# Reading a nanobody interface on ribonuclease H

Target, ribonuclease H: MTEIVEIFTDGACRGNPGPGGWGALLCYQGREKTLSGAESKTTNNRMELMAAIRALETLKRPCRVHLTTDSQYLRQGITCWLSNWKRRGWKTANRQPVKNIDLWQRLDQVAAQHRIEWFWVRGHEGHPGNERADALARSAITNGEEK

Starting binder, a nanobody (VHH): QVQLQESGGGLVQAGGSLRLSCAASERTDSIYAMGWFRQGPGKEREFAAAITQGGAFKYYADSVKGRFTISRDNDKNTVYLQMNSLKPDDTAVYYCAALRGLSGNEYLLPSAYDYWGQGTQVTVSS

This is the structural model for those sequences.
Amino acid sequence: MTEIVEIFTDGACRGNPGPGGWGALLCYQGREKTLSGAESKTTNNRMELMAAIRALETLKRPCRVHLTTDSQYLRQGITCWLSNWKRRGWKTANRQPVKNIDLWQRLDQVAAQHRIEWFWVRGHEGHPGNERADALARSAITNGEEK
Amino acid sequence: QVQLQESGGGLVQAGGSLRLSCAASERTDSIYAMGWFRQGPGKEREFAAAITQGGAFKYYADSVKGRFTISRDNDKNTVYLQMNSLKPDDTAVYYCAALRGLSGNEYLLPSAYDYWGQGTQVTVSS
Repeated sequence: MTEIVEIFTDGACRGNPGPGGWGALLCYQGREKTLSGAESKTTNNRMELMAAIRALETLKRPCRVHLTTDSQYLRQGITCWLSNWKRRGWKTANRQPVKNIDLWQRLDQVAAQHRIEWFWVRGHEGHPGNERADALARSAITNGEEK
Repeated sequence: QVQLQESGGGLVQAGGSLRLSCAASERTDSIYAMGWFRQGPGKEREFAAAITQGGAFKYYADSVKGRFTISRDNDKNTVYLQMNSLKPDDTAVYYCAALRGLSGNEYLLPSAYDYWGQGTQVTVSS
């Protein structure tokens, strides 16, 4: 419990919808692990969700996690929307379906397995973890187009 | 509430070394990063170094890069600043500071930090 897994995530998308990628950097006890992936037709918000989901899913045991992202969409969902959605059977206040519900439910399930502190930073402001995650996300778009 | 206490300051000859320590209270779970700032005579408080709570990233001001090393104790809430090749221009009060979570602020700026220690004087004689 004294050691923290530090995770940095970012999503990128060329269009809305369009080719997108996600990236994650995980740091623990001086070791680093990178994850990334791409989708040919997606949105930035879905890639932001995928980055967090896939990073948390790679953890093999319950962990204490510090997760840093520049996503305001994740911020609003985690700090404001998620509790209300769950109480209302996954409907918005206007009784419309929750957008990206498939990924929000997946994130909620995996996040419950860990002790997570969320950190919200402004993108492109010199945060090296955020910059590396951004680079992973953008590279995944290019690499995914080749695969 | 996080309480920070610096130690390790003192008088040292130019070219010498000092190691500063910053002990934080047990409640550091919501801390994103710990940093060292310094304020020389007649100058504004300026960034020296910072480290993320798990140690993944370390930052240094250009003026200290290569000479100062920030680190932390894995088993304790203590951050260290190893200062080598000290110059008279390094003379300052050195402050430990902590940046809380959910802040969107730049972690290199003094205004972004929520908790501050009392400071420890470092004097480098020529």

Positions are numbered sequentially along each chain, not by an antibody scheme. Nothing here rests on measurement: every structure and outcome is a prediction.

The site spans target strands carrying E6, F8, L25, C27, R64, H66, T68 and several residues from R115 to V121, along with loop residues E3, I4 and H127 and helical P128 and G129. In the starting binder, CDR1 offers D29, which forms salt bridges with target R64 and R115, and Y32, which rests on target T68 and F119. CDR2 hydrogen-bonds to target E6 and packs against the surface around it.

Each trial modifies the current lead, the best design so far, and is compared with it.

## The aromatic contact in CDR2

Trial 1 is F57V. Binder F57 lies against target F8, L25, P128 and G129. Modeling suggests that the mutation lowers affinity. No reliable pose emerges, so the explanation is tentative, but valine is probably too short to cover the nonpolar patch that the ring spans.

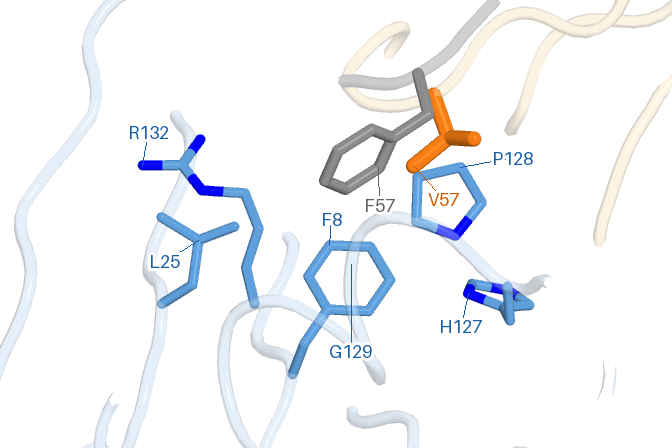
F57V near target F8, L25, P128 and G129, with the old side chain gray, the new one orange and target residues blue. Only one of the repeated predictions is pictured each time, with dashes for its possible hydrogen bonds; some don't hold up in repeat predictions, and the text doesn't count them.

## The rim of the interface

Trial 2 is S30M+Y107D. Binder S30 grazes target E117 and F119, while Y107, in CDR3, brushes target G126. Per the model, binding drops sharply. The variant cannot be placed with confidence, and neither mutation can be blamed individually.

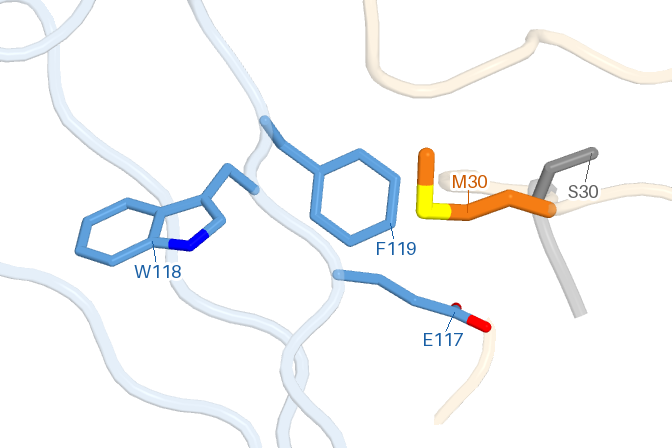
S30M beside target E117, W118 and F119.

Trial 3 is S103F, at a CDR3 serine in faint contact with target W120. Predicted binding is about the same. The new ring packs on target R75, but this added contact evidently brings no net benefit, and S103 stays.

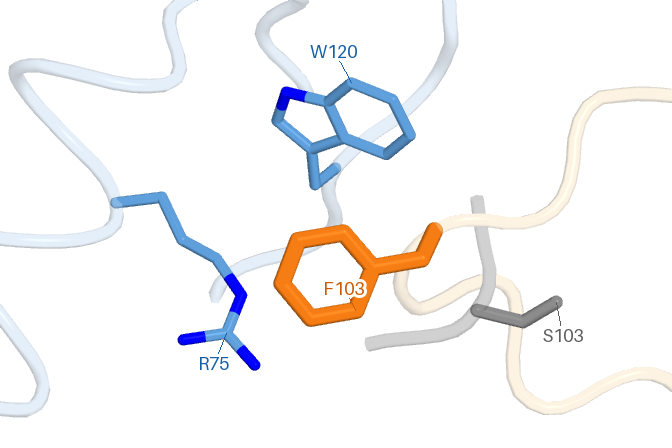
S103F with target R75 and W120.

Trial 4 is Y107H, replacing the tyrosine that skims target G126. The computed result is no real change from the current lead. Histidine touches G126 just as lightly, suggesting that the two rings are interchangeable here. The tyrosine is retained.

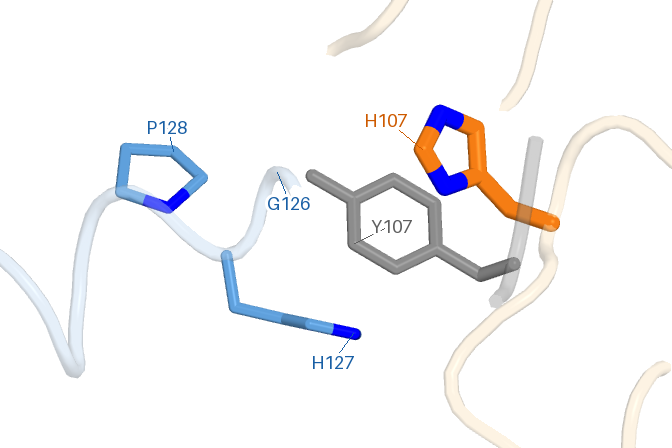
Y107H near target G126, H127 and P128.

Trial 5 is K58T, at a CDR2 position with no stable target contact. Modeling suggests that the binder keeps its affinity. Threonine finds no partner either, and although binder Q53 loses its packing on target I4, the cost appears negligible. The starting design remains the current lead.

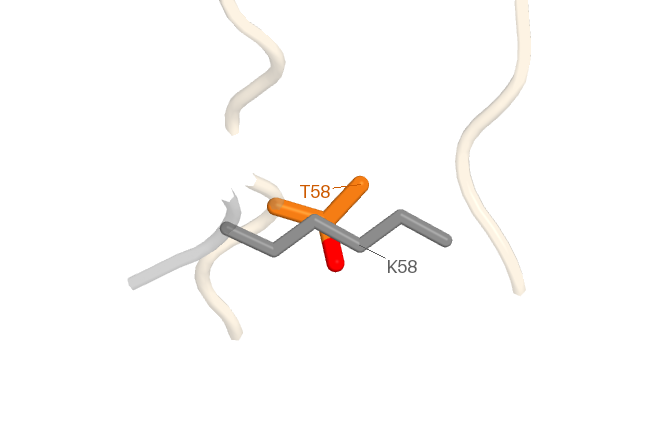
K58T, with no target residue close enough to be drawn.

## CDR3 near H127 and CDR2 along E6

Trial 6 is N105I. Binder N105 only just reaches target H127. Per the model, binding rises substantially, and this variant becomes the current lead. Isoleucine packs on target V121 and H127, and binder framework residue N74 gains a hydrogen bond to target E3. The likely reason is that a branched hydrocarbon covers this surface better than a polar amide does, perhaps settling the whole binder.

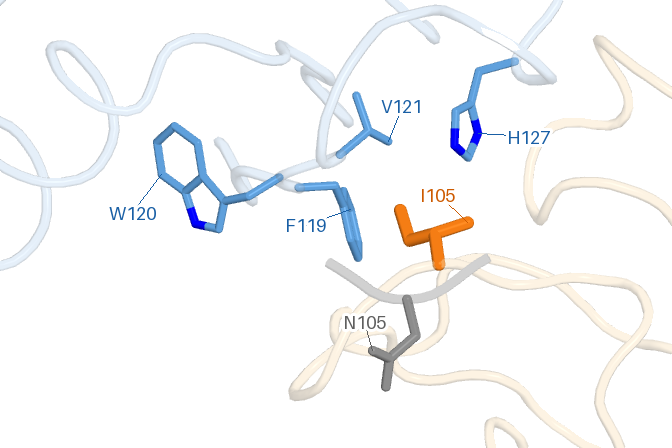
N105I among target F119, W120, V121 and H127.

Trial 7 is G55S. Binder G55 makes a backbone hydrogen bond to target E6. The variant's predicted binding is severely impaired. The hydrogen bond survives, so the contacts do not explain the loss. Glycine permits backbone angles that other residues resist, and this loop may need them.

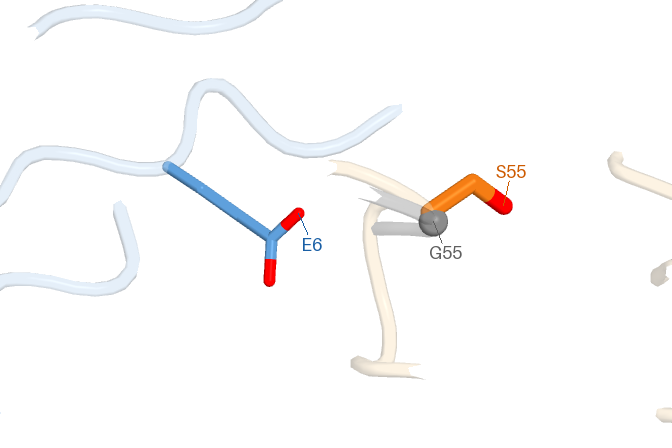
G55S next to target E6.

Trial 8 is I105M, changing the isoleucine seated on target V121 and H127. The prediction is a large step back from the current lead. Methionine packs on target E125 instead, and the bond between binder N74 and target E3 disappears. Being nonpolar is apparently not enough: the long, flexible chain does not reproduce the fit of isoleucine.

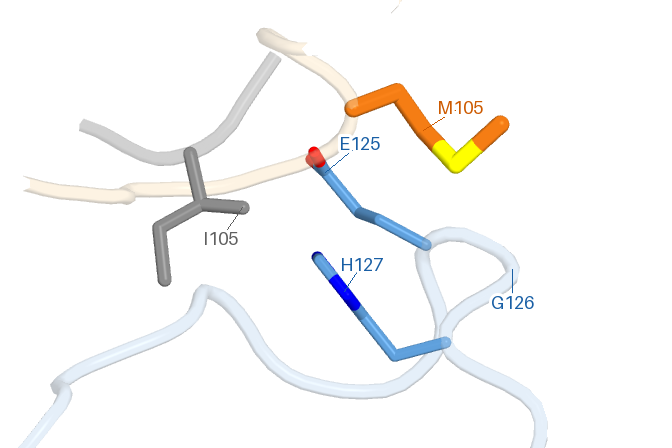
I105M near target E125, G126 and H127, with the old binder laid onto the new pose.

Trial 9 is A56S+I105G. Binder A56 bonds to target E6 through its backbone and packs on E6 and C27, while I105 covers target V121 and H127. Modeling suggests a large loss of affinity. Serine adds a hydrogen bond to E6 but no longer packs on it, glycine offers H127 only a backbone hydrogen bond, and binder Q53 leaves target I4. Removing the isoleucine side chain is a plausible cause, though the two mutations are not separated.

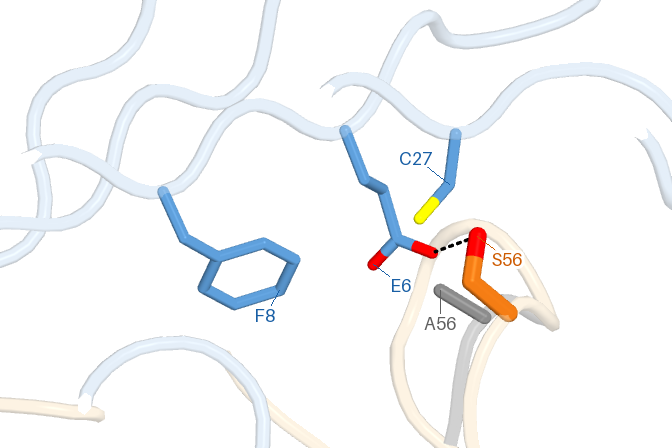
A56S with target E6, F8 and C27.

Trial 10 is G54R+R100Y. Binder G54 has a backbone hydrogen bond to target E6, and R100, in CDR3, lightly touches target F119. Per the model, binding falls steeply, and no trustworthy pose is found. Arginine might seem a good partner for glutamate, but its bulk could crowd a loop lying so close to the target. The tyrosine could also be responsible.

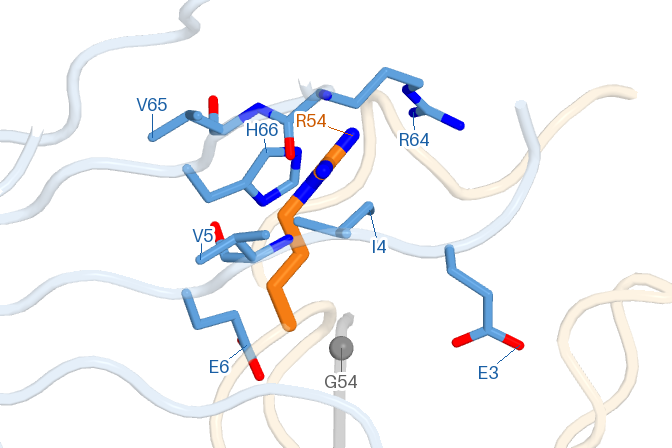
G54R near target E3, I4, E6, R64 and H66, with the variant laid onto the earlier design's pose.

## Around F119 and E6

Trial 11 is Y32H+Y107S. Binder Y32 packs on target F119, and Y107 brushes target G126 and H127. Predicted binding is greatly weakened. The pose is too uncertain to read. A smaller, more polar ring at 32 may cover F119 poorly, but the serine at 107 may matter too.

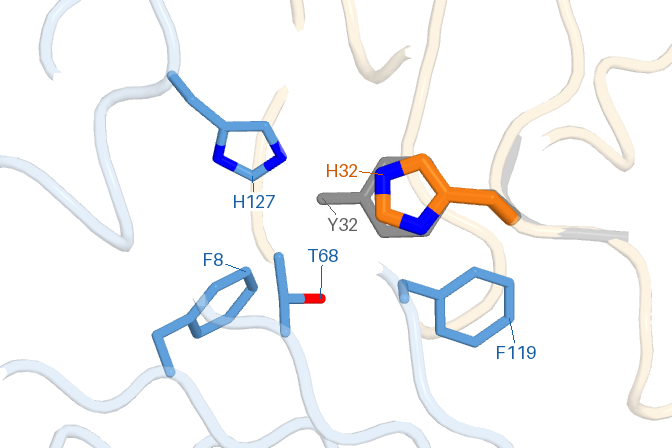
Y32H among target F8, T68, F119 and H127.

Trial 12 is S30F, at the CDR1 serine that grazes target E117 and F119. The computed result is an improvement, and the variant becomes the current lead. Phenylalanine touches the same residues just as lightly, so the contacts leave the gain unexplained.

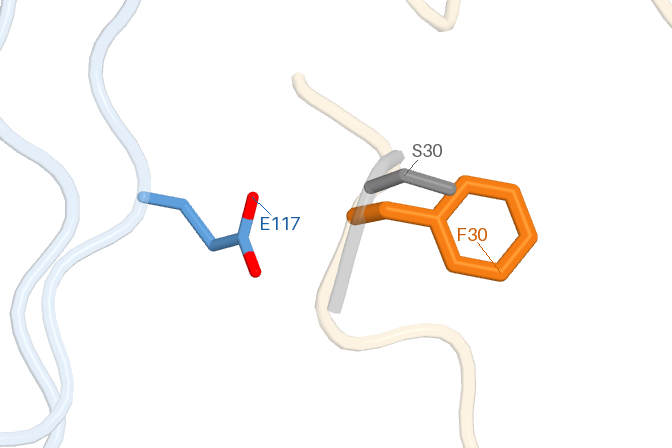
S30F beside target E117.

Trial 13 is F30S+A56S. Binder F30 skims target E117 and F119, while A56 packs on target E6 and C27 and makes its backbone bond to E6. Modeling suggests that affinity declines. S30 now packs on E117 and F119, S56 again trades packing on E6 for a hydrogen bond, and binder D29 loses its backbone bond to target H66. Undoing S30F could account for the decline by itself, so the most we can say of A56S is that its extra bond does not compensate.

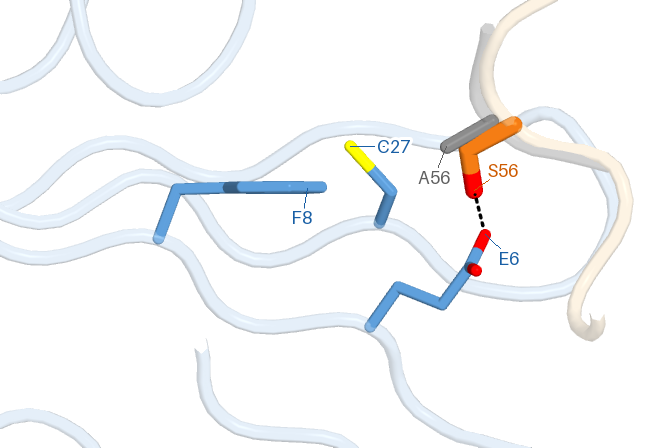
A56S against target E6, F8 and C27.

Trial 14 is R100Q+I105L. Binder R100 is in slight contact with target F119, and I105 now sits on target F119, V121 and H127. Per the model, binding falls a long way. Glutamine keeps the faint F119 contact, but leucine leaves the isoleucine's patch and merely brushes target E125. This echoes I105M and suggests that shape matters at 105, although R100Q may contribute.

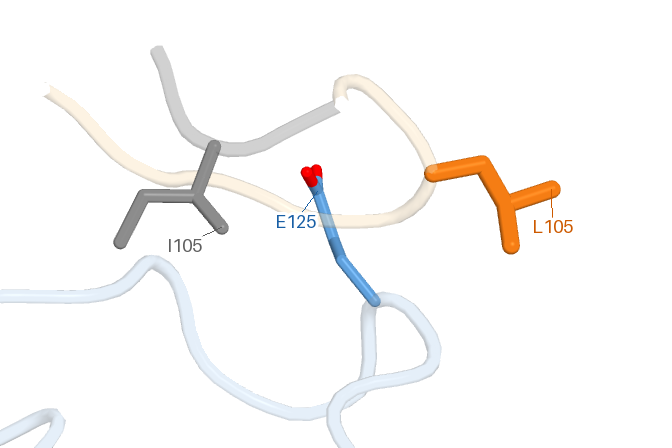
I105L near target E125, with the old binder laid onto the new pose.

Trial 15 is T52N+Y107L. Binder T52 hydrogen-bonds to target E6, and Y107 grazes target G126. The variant's predicted binding is improved, and it becomes the current lead. N52 hardly touches E6, and L107 has no lasting target contact. However, binder Q53 gains a backbone hydrogen bond to E6, and A56 packs on target F8. CDR2 may be sitting more snugly, but neither mutation can claim the credit alone.

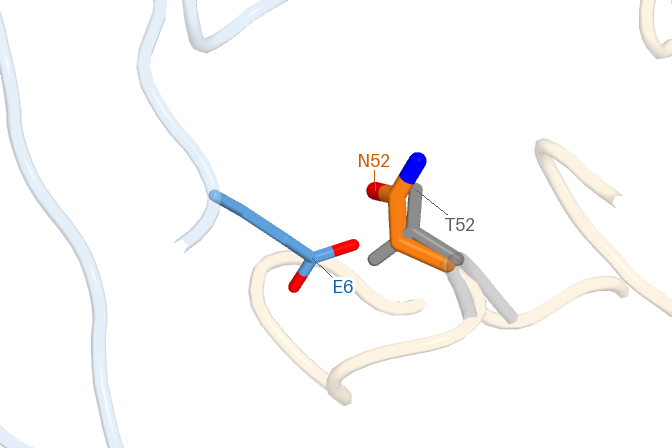
T52N beside target E6.

## What this target wants

The best design overall carries S30F+T52N+N105I+Y107L. It has a confidently modeled interface and is predicted to bind far better than the start.

Final binder: QVQLQESGGGLVQAGGSLRLSCAASERTDFIYAMGWFRQGPGKEREFAAAINQGGAFKYYADSVKGRFTISRDNDKNTVYLQMNSLKPDDTAVYYCAALRGLSGIELLLPSAYDYWGQGTQVTVSS

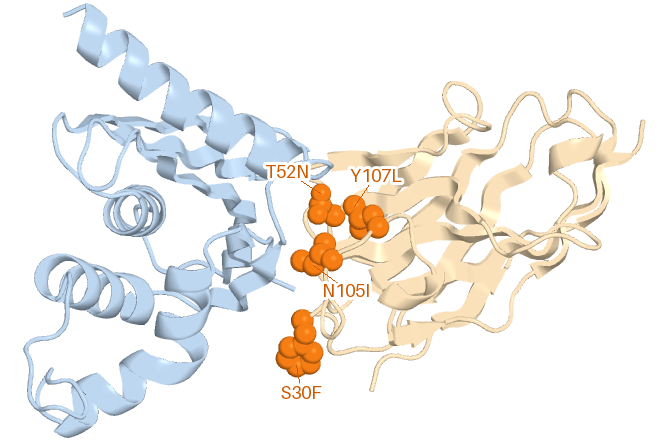
The final complex, with the target pale blue, the binder pale orange and side chains that differ from the start as orange spheres.

The predictions favor a CDR2 that presents its backbone to target E6, with binder residues 53 to 56 all hydrogen-bonding there. Keep glycine at 55 and, on less direct evidence, glycine at 54 and alanine at 56. Beside them, an aromatic F57 covers target F8, L25, P128 and G129, and Y59 adds packing on P128.

In CDR3, the modeled preference is for isoleucine at 105, fitted against target F119, V121 and H127. In CDR1, the final model pairs acidic D29 with target R64 and rests the ring of Y32 on target T68 and F119, though neither position is tested alone. Phenylalanine at 30 is favored for reasons that remain unclear, and N52 and L107 are supported only as a pair. Framework N74 adds a hydrogen bond to target E3.

The predictions argue against shrinking F57 to valine, adding even a small side chain at 55, or treating other hydrophobic residues as equivalents of I105. They also warn against judging a mutation by its new contacts alone, since an extra hydrogen bond or a ring packed at the rim need not improve computed binding.